The target was a DUF721 domain-containing protein, or possibly just one domain of it. The site lay along its N-terminal helices, which presented both hydrophobic and charged side chains, and extended to a strand bearing arginines.

Target sequence: MLDGLLESVIAELGAGQKLAECRARMVWEEAVGPALAQHARPLRVRRGQLEIAVPSAVWRTQLSFMQQDIIARINQLLGSEVVKGLRLLNQTESEDV

Starting 93-residue minibinder: DPDYEKAKGLHAAYKAFLKKLKKLLAKHASPKHAGKVAEAEKLMKEVEKYLDKAGDLMKNVDSEDTIDEIWWHLYLATPRLLRIARLVAEIMA

The predicted pose of the binder on its target:
């Protein structure tokens, strides 16, 4: 109906992938849990890579062991294969909203 | 930047669609649908806020981070627009 028209506009503009990438950021805390989310914040998705700010080397090591499980959970929550990998960045620059 | 061009197109489409939904709501609103009208009006204010913020960011696009922030506000608007469209369709049915 009217919502189907909006979905058609999204599809015709090729906007679906970018909106799904935004949704990957939204589901991050659900995928990893609140404790881990406090030490690792999603920044953006580029070329299928979800870039994560992880200032702690200990937490980066722990996340690297969990990488495939986290990717699988994010994509399961999204219902499609949006995220292909994680990039663990040593930075605290991200200002979250 | 192709991601920015897509964002501009989507922003314009969302603004146009919201304008149409506002006209349809005003035309078909009635006391029978007071709850749905109230919910739709609340969501319309939220969508306007997100689309206005996206528009403000478009005034000075100086990095990929600005483009990402534009998409974030368009994303926040998307589920709300879909819900408004369903509410308006139910009111018109």
């Amino acid at each position: 109906m009217l919502d189907g028209l909006l979905e058609s506009v999204i599809a015709e503009l090729g906007a679906g992938q970018k909106l799904a990438e935004c949704r990957a950021r939204m589901v991050w805390e659900e995928a990893v849990g609140p404790a881990l989310a406090q030490h690792a914040r999603p920044l953006r998705v580029r070329r299928g890579q979800l870039e994560i700010a992880v200032p702690s080397a200990v937490w980066r090591t722990q996340l690297s062991f969990m990488q495939q499980d986290i990717i699988a959970r994010i994509n399961q929550l999204l219902g499609s294969e949006v995220v292909k990998g994680l990039r663990l960045l040593n930075q605290t620059e991200s200002e979250d909203v | 930047d192709p991601d920015y061009e897509k964002a501009k197109g989507l922003h314009a489409a969302y603004k146009a669609f919201l304008k149409k939904l506002k006209k349809l709501l005003a035309k078909h609103a009635s006391p029978k649908h007071a709850g749905k009208v109230a919910e739709a009006e609340k969501l319309m204010k939220e969508v306007e806020k997100y689309l206005d913020k996206a528009g403000d960011l478009m005034k000075n696009v100086d990095s990929e981070d600005t483009i990402d922030e534009i998409w974030w506000h368009l994303y926040l608007a998307t589920p709300r627009l879909l819900r408004i469209a369903r509410l308006v369709a139910e009111i018109m049915a």

All structures and binding outcomes here were computed, with no measured affinities behind them.

The binder used its first and third helices. From the first, Leu10, Tyr14 and Phe17 lay against a hydrophobic strip running from target Leu6 to Leu19. From the third, Trp71, Trp72 and Tyr75 covered the target between Ala15 and Met26, while Leu82, Ala85 and Val88 lay near its N-terminus. Binder Glu64, Asp65 and Asp68 formed salt bridges with the basic cluster of target Lys18, Arg44 and Arg46. This design was the initial parent sequence, and each mutant was compared with the parent sequence of the time.

L74M/Y75I/L76A/A85M was far less likely to bind, by the model. Binder Tyr75 had rested on target Cys22, Arg23 and Met26, and Ala85 on Leu2 and Asp3, while the two leucines only grazed the target. The mutant could not be placed reliably, so losing the broad ring or crowding position 85 were only possible explanations.

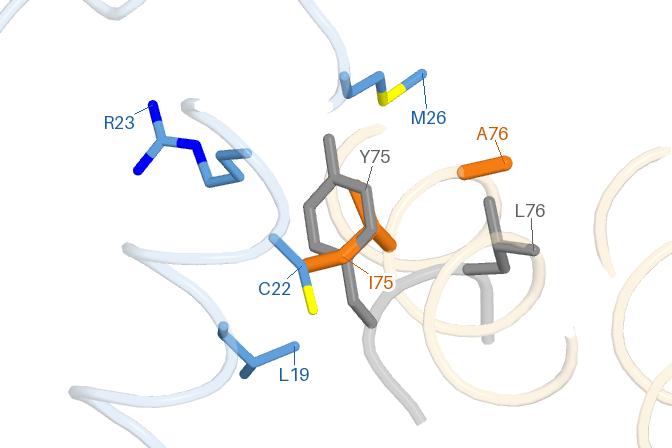
Y75I and L76A near target Leu19, Cys22, Arg23 and Met26, with old side chains in gray, new ones in orange and target residues in blue. Throughout, dashed lines are the polar contacts of just the one model drawn; only those that persist from model to model count as bonds in the text.

T78Y/A89E was predicted to bind much more weakly. Binder Thr78 had only brushed the hydrophobic strip, whereas tyrosine packed against target Leu6, Glu7 and Ile10 and hydrogen-bonded to Glu7. Glu89 reached target Met1 and the Leu2 backbone, but sat near the like charge of Asp3. Binder Leu10 lost target Ile10, and Arg86 stopped packing on Asp3, so the new contacts came at the expense of old ones.

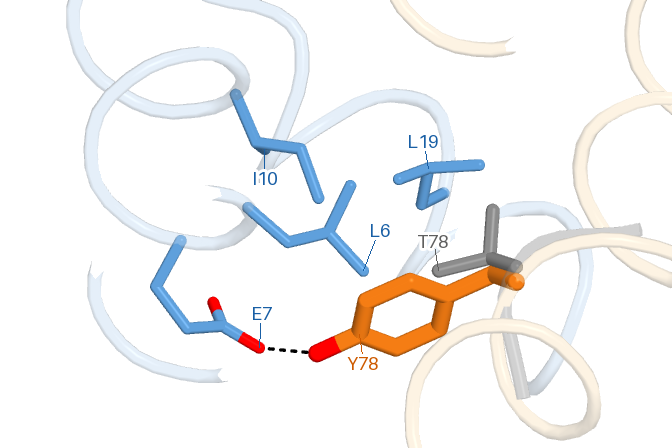
T78Y beside target Leu6, Glu7, Ile10 and Leu19.

With W71E/R86K, predicted binding fell sharply, and no dependable pose emerged. Binder Trp71 had covered target Ala15, Lys18 and Leu19, and Arg86 had paired with Asp3. Lysine kept the positive charge, so putting a carboxylate on a largely nonpolar patch seemed the likelier problem.

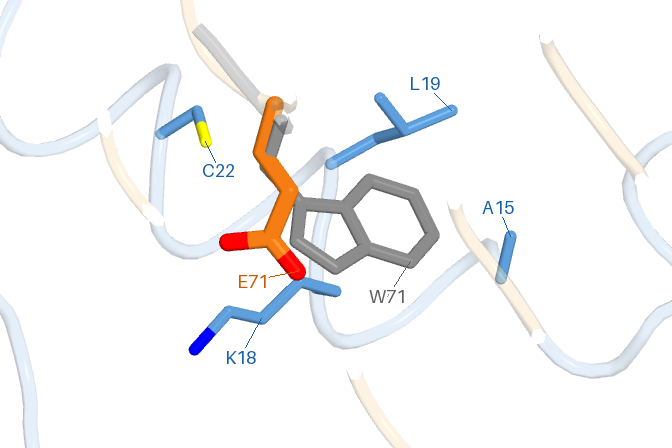
W71E with target Ala15, Lys18, Leu19 and Cys22.

F17Y/E64H/D68E/L81M was less likely to bind, by the model. Binder Tyr17 stayed on target Leu6 and added a hydrogen bond to the Leu2 backbone, and Met81 remained marginal. However, His64 gave up target Arg46, and the longer Glu68 retained only Lys18, releasing both arginines. The thinned salt-bridge network was a plausible cause, although binder Leu10 and Arg86 also lost some packing.

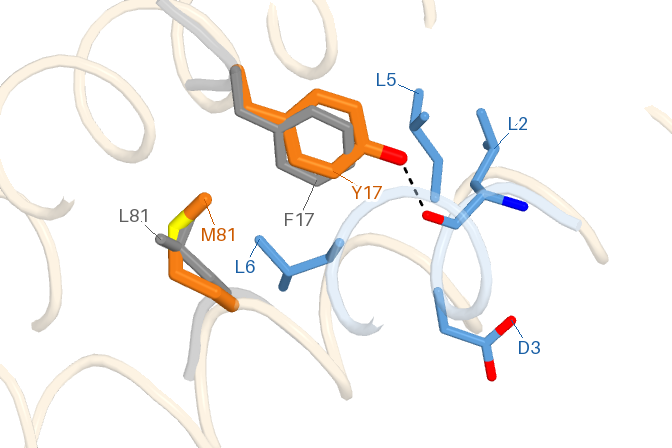
F17Y and L81M near target Leu2, Asp3, Leu5 and Leu6.

For L10R/F17Y/E64D/R86K, the prediction was much weaker binding, with no trustworthy placement. The last three mutations were chemically mild changes to residues facing target Leu6, Arg46 and Asp3. L10R put a charge where leucine had nestled among target Ile10, Leu13, Ala15 and Leu19, making it the main suspect.

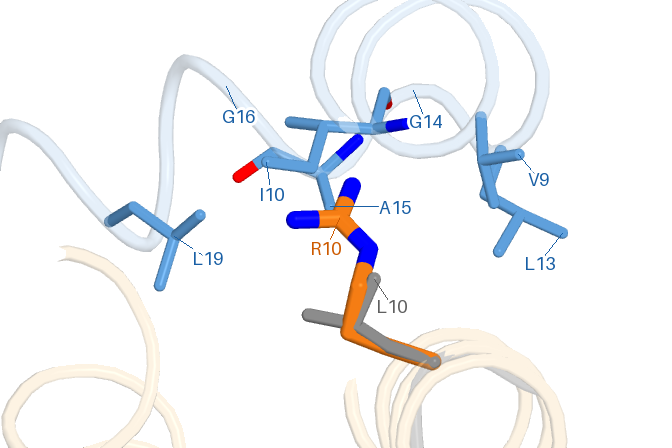
L10R, laid onto the earlier design's pose, amid target Val9, Ile10, Leu13, Gly14, Ala15 and Leu19.

K6R/R86L left predicted binding about the same. Binder Lys6 had hardly reached the target, but arginine lay along Leu13 to Ala15 and hydrogen-bonded to the backbone of Leu13 and Gly14. Leu86 abandoned target Asp3, and the bridge from binder Asp3 to target Lys18 disappeared. Gains and losses may have cancelled, and the starting design remained the parent sequence.

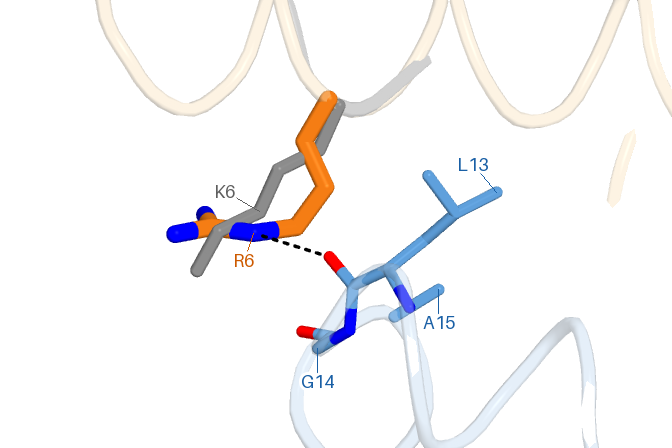
K6R alongside target Leu13, Gly14 and Ala15.

D1M/G9R/K22N/A89E was predicted to bind more tightly and became the parent sequence. Binder positions 1 and 22 made no lasting target contact before or after. Arg9 packed on target Leu13, which glycine had scarcely touched, and may also have steadied the helix. Glu89 again met target Met1 and hydrogen-bonded to the Leu2 backbone, while binder Leu10 let go of Ala15. No mutation could be credited alone, but A89E was evidently acceptable in this company.

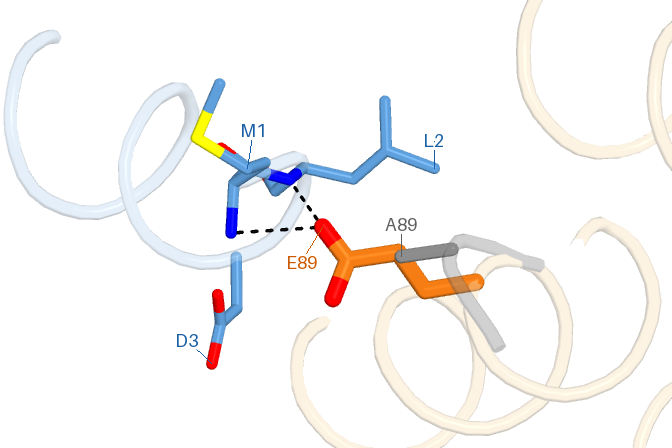
A89E near target Met1, Leu2 and Asp3.

D3L/T78Y was predicted to bind more weakly than this new parent sequence. Binder Leu3 traded a salt bridge with target Lys18 for packing against it. Tyr78 made the same contacts as before, while binder Leu10 again lost target Ile10 and Leu81 lost Leu6. The ring appeared to compete with its neighbors for the strip.

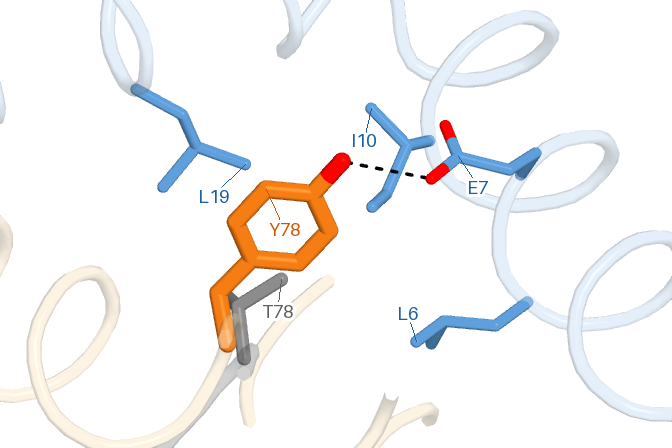
T78Y with target Leu6, Glu7, Ile10 and Leu19.

By the model, K6E/E64R/D68Y/L82Y was far less likely to bind. Binder Lys6 had been hydrogen-bonding to the target Gly14 backbone, a contact glutamate lost. Arg64 no longer engaged target Arg46, Tyr68 exchanged its salt bridges for packing on Arg25, and binder Asp65 lost Arg44. Tyr82 extended the old leucine's reach to target Ile10, which binder Leu10 vacated. Stripping acids from opposite the basic cluster probably accounted for much of the loss.

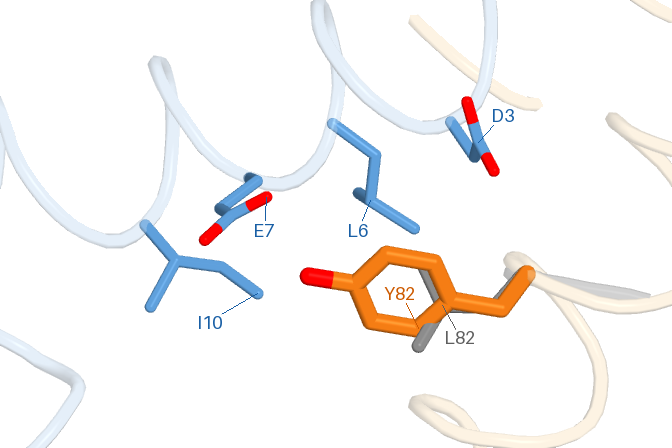
L82Y near target Asp3, Leu6, Glu7 and Ile10, with the old binder laid onto the new pose.

D3L/P79I was more likely to bind, by the model, and was carried forward as the parent sequence. Binder Leu3 again packed on target Lys18. Ile79 just reached Met26, where proline had made no lasting contact, and binder Tyr75 gained target Leu19. Removing a proline from within the third helix may have regularized it, though the mutations were not separated. The result also pointed to T78Y as the liability in D3L/T78Y.

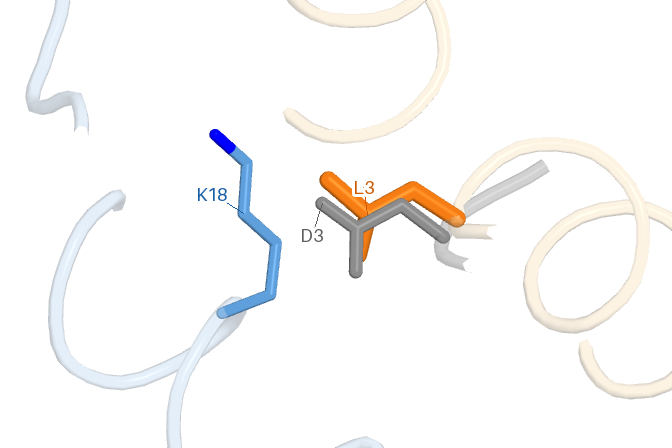
D3L against target Lys18.

R9Q/K20M/D65T/D68N was predicted to bind much more weakly. Binder Gln9 kept target Leu13, and Met20 only skimmed Leu2 and Leu5. Thr65 swapped its bridges to the arginines for a hydrogen bond to target Glu93, and Asn68 merely hydrogen-bonded to Lys18. A new bridge from binder Glu69 to target Arg25 came with packing losses at binder Lys6, Phe17 and Glu64. Asparagine closely matches aspartate in shape, suggesting that the charge itself mattered.

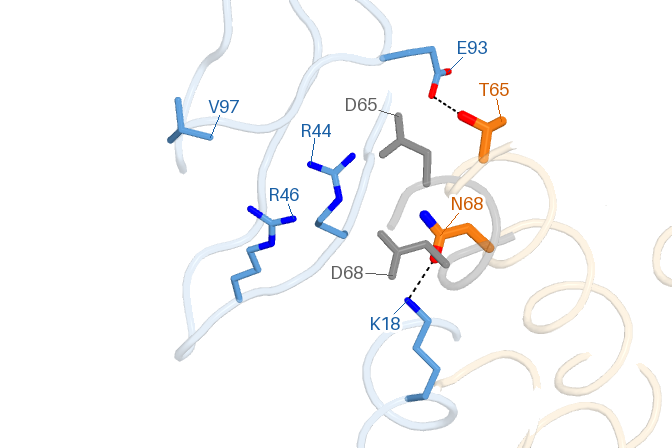
D68N and D65T with target Lys18, Arg44, Arg46 and Glu93.

Predicted binding also dropped steeply with L10F/A93Q. Binder position 93 stayed clear of the target, while Phe10 kept the leucine's contacts with Ile10 and Leu13 and added Ala15. The contacts did not explain the drop, though the ring may have fitted poorly.

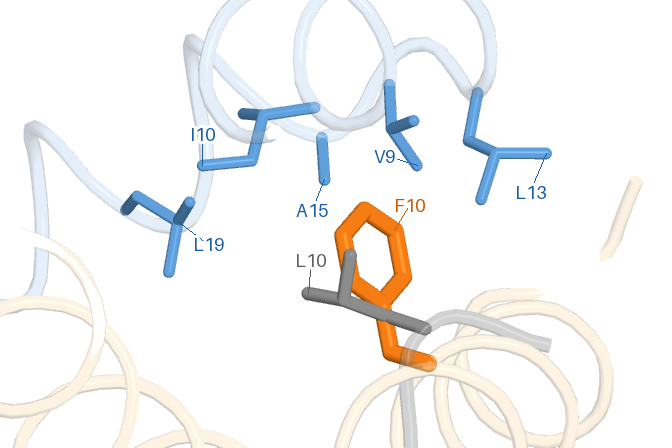
L10F among target Val9, Ile10, Leu13, Ala15 and Leu19.

K6H/L10A/Y14I/D68N was far less likely to bind, by the model, and had no reliable pose. It altered the binder's contact with target Gly14, shrank side chains covering Leu6, Ile10 and Leu13, and neutralized the acid facing the basic cluster. Any of these could have contributed.

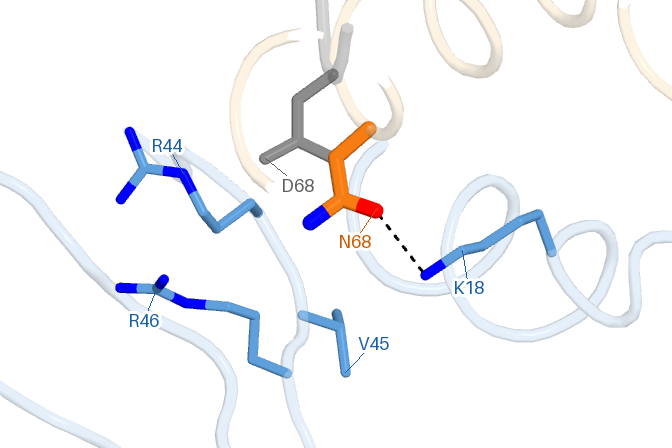
D68N near target Lys18, Arg44, Val45 and Arg46.

L10F/T78Y gave much weaker predicted binding. Binder Phe10 lost target Ile10 and lay on Leu13 and Leu19, while Tyr78 now met Leu13 and Gly14, away from its earlier location. Binder Lys6 lost target Gly14 and Tyr14 lost Leu6, as though the added bulk had shifted the interface.

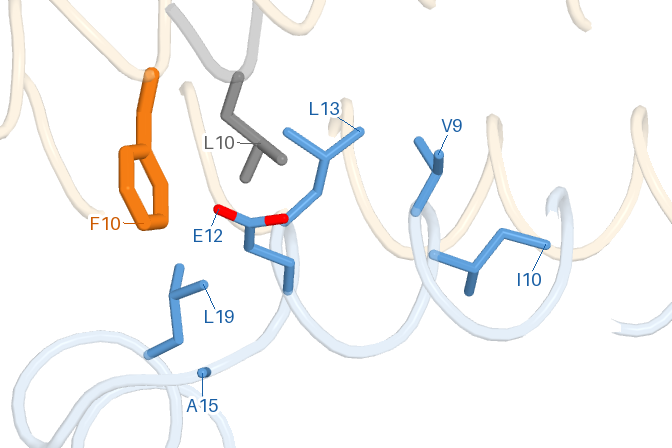
L10F with target Val9, Ile10, Glu12, Leu13, Ala15 and Leu19.

H73N/V88I made no appreciable difference to predicted binding and was not kept. Binder position 73 remained out of contact, and Ile88 sat on target Leu2 as valine had. An added hydrogen bond from binder Glu89 to the target Met1 backbone brought no evident benefit.

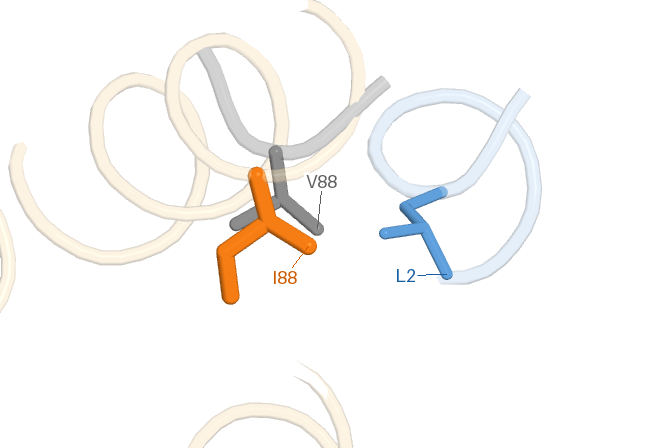
V88I beside target Leu2.

Y14L/T78Y was about as likely to bind as the parent sequence, by the model, and did not replace it. Binder Leu14 preserved the contact with target Leu6. Tyr78 packed on Leu6, Glu7, Ile10 and Leu19 and hydrogen-bonded to Glu7, this time without displacing other contacts. The smaller residue at 14 may have made room for the ring, although the parent sequence had also changed since the earlier T78Y mutants.

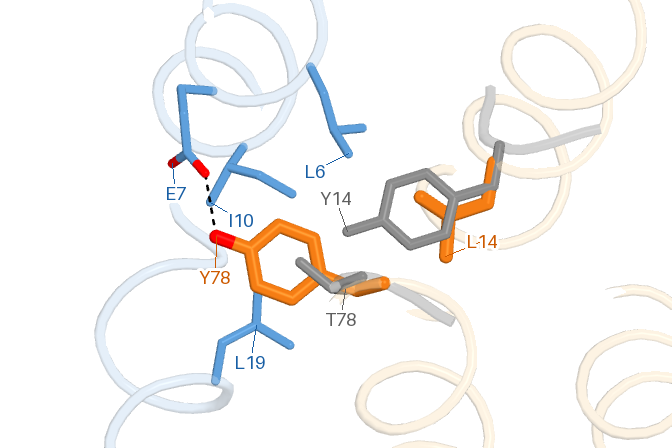
T78Y and Y14L with target Leu6, Glu7, Ile10 and Leu19.

The best design overall therefore carried D1M/D3L/G9R/K22N/P79I/A89E. It was predicted to bind far more tightly than the starting design, with a confidently modelled interface.

Final sequence: MPLYEKAKRLHAAYKAFLKKLNKLLAKHASPKHAGKVAEAEKLMKEVEKYLDKAGDLMKNVDSEDTIDEIWWHLYLATIRLLRIARLVEEIMA

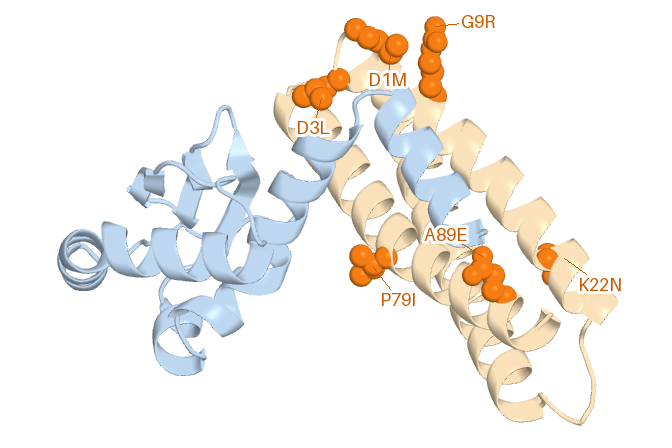
The final complex, with the target pale blue, the binder pale orange and side chains that differ from the start as orange spheres.

Taken together, the predictions favored closely fitted hydrophobic cover for the target's helices and acids opposite its basic cluster, though the evidence came from combined mutations. On the binder, that meant leucine at 10 for target Ile10 and Leu13, nonpolar surfaces at 14, 17 and 82 for Leu6, and the aromatic Trp71, Trp72 and Tyr75 from Ala15 to Met26. It also meant keeping Glu64, Asp65 and Asp68 facing target Lys18, Arg44 and Arg46. Around the edges, the favored design had Leu3 on target Lys18, Lys6 at Gly14, Arg9 on Leu13, and Ala85, Val88 and Glu89 at the N-terminus, with isoleucine replacing proline at 79. The models argued against neutralizing or reversing the acids, putting charges at binder positions 10 or 71, enlarging Leu10 to phenylalanine, or adding tyrosine at 78 while Tyr14 remained.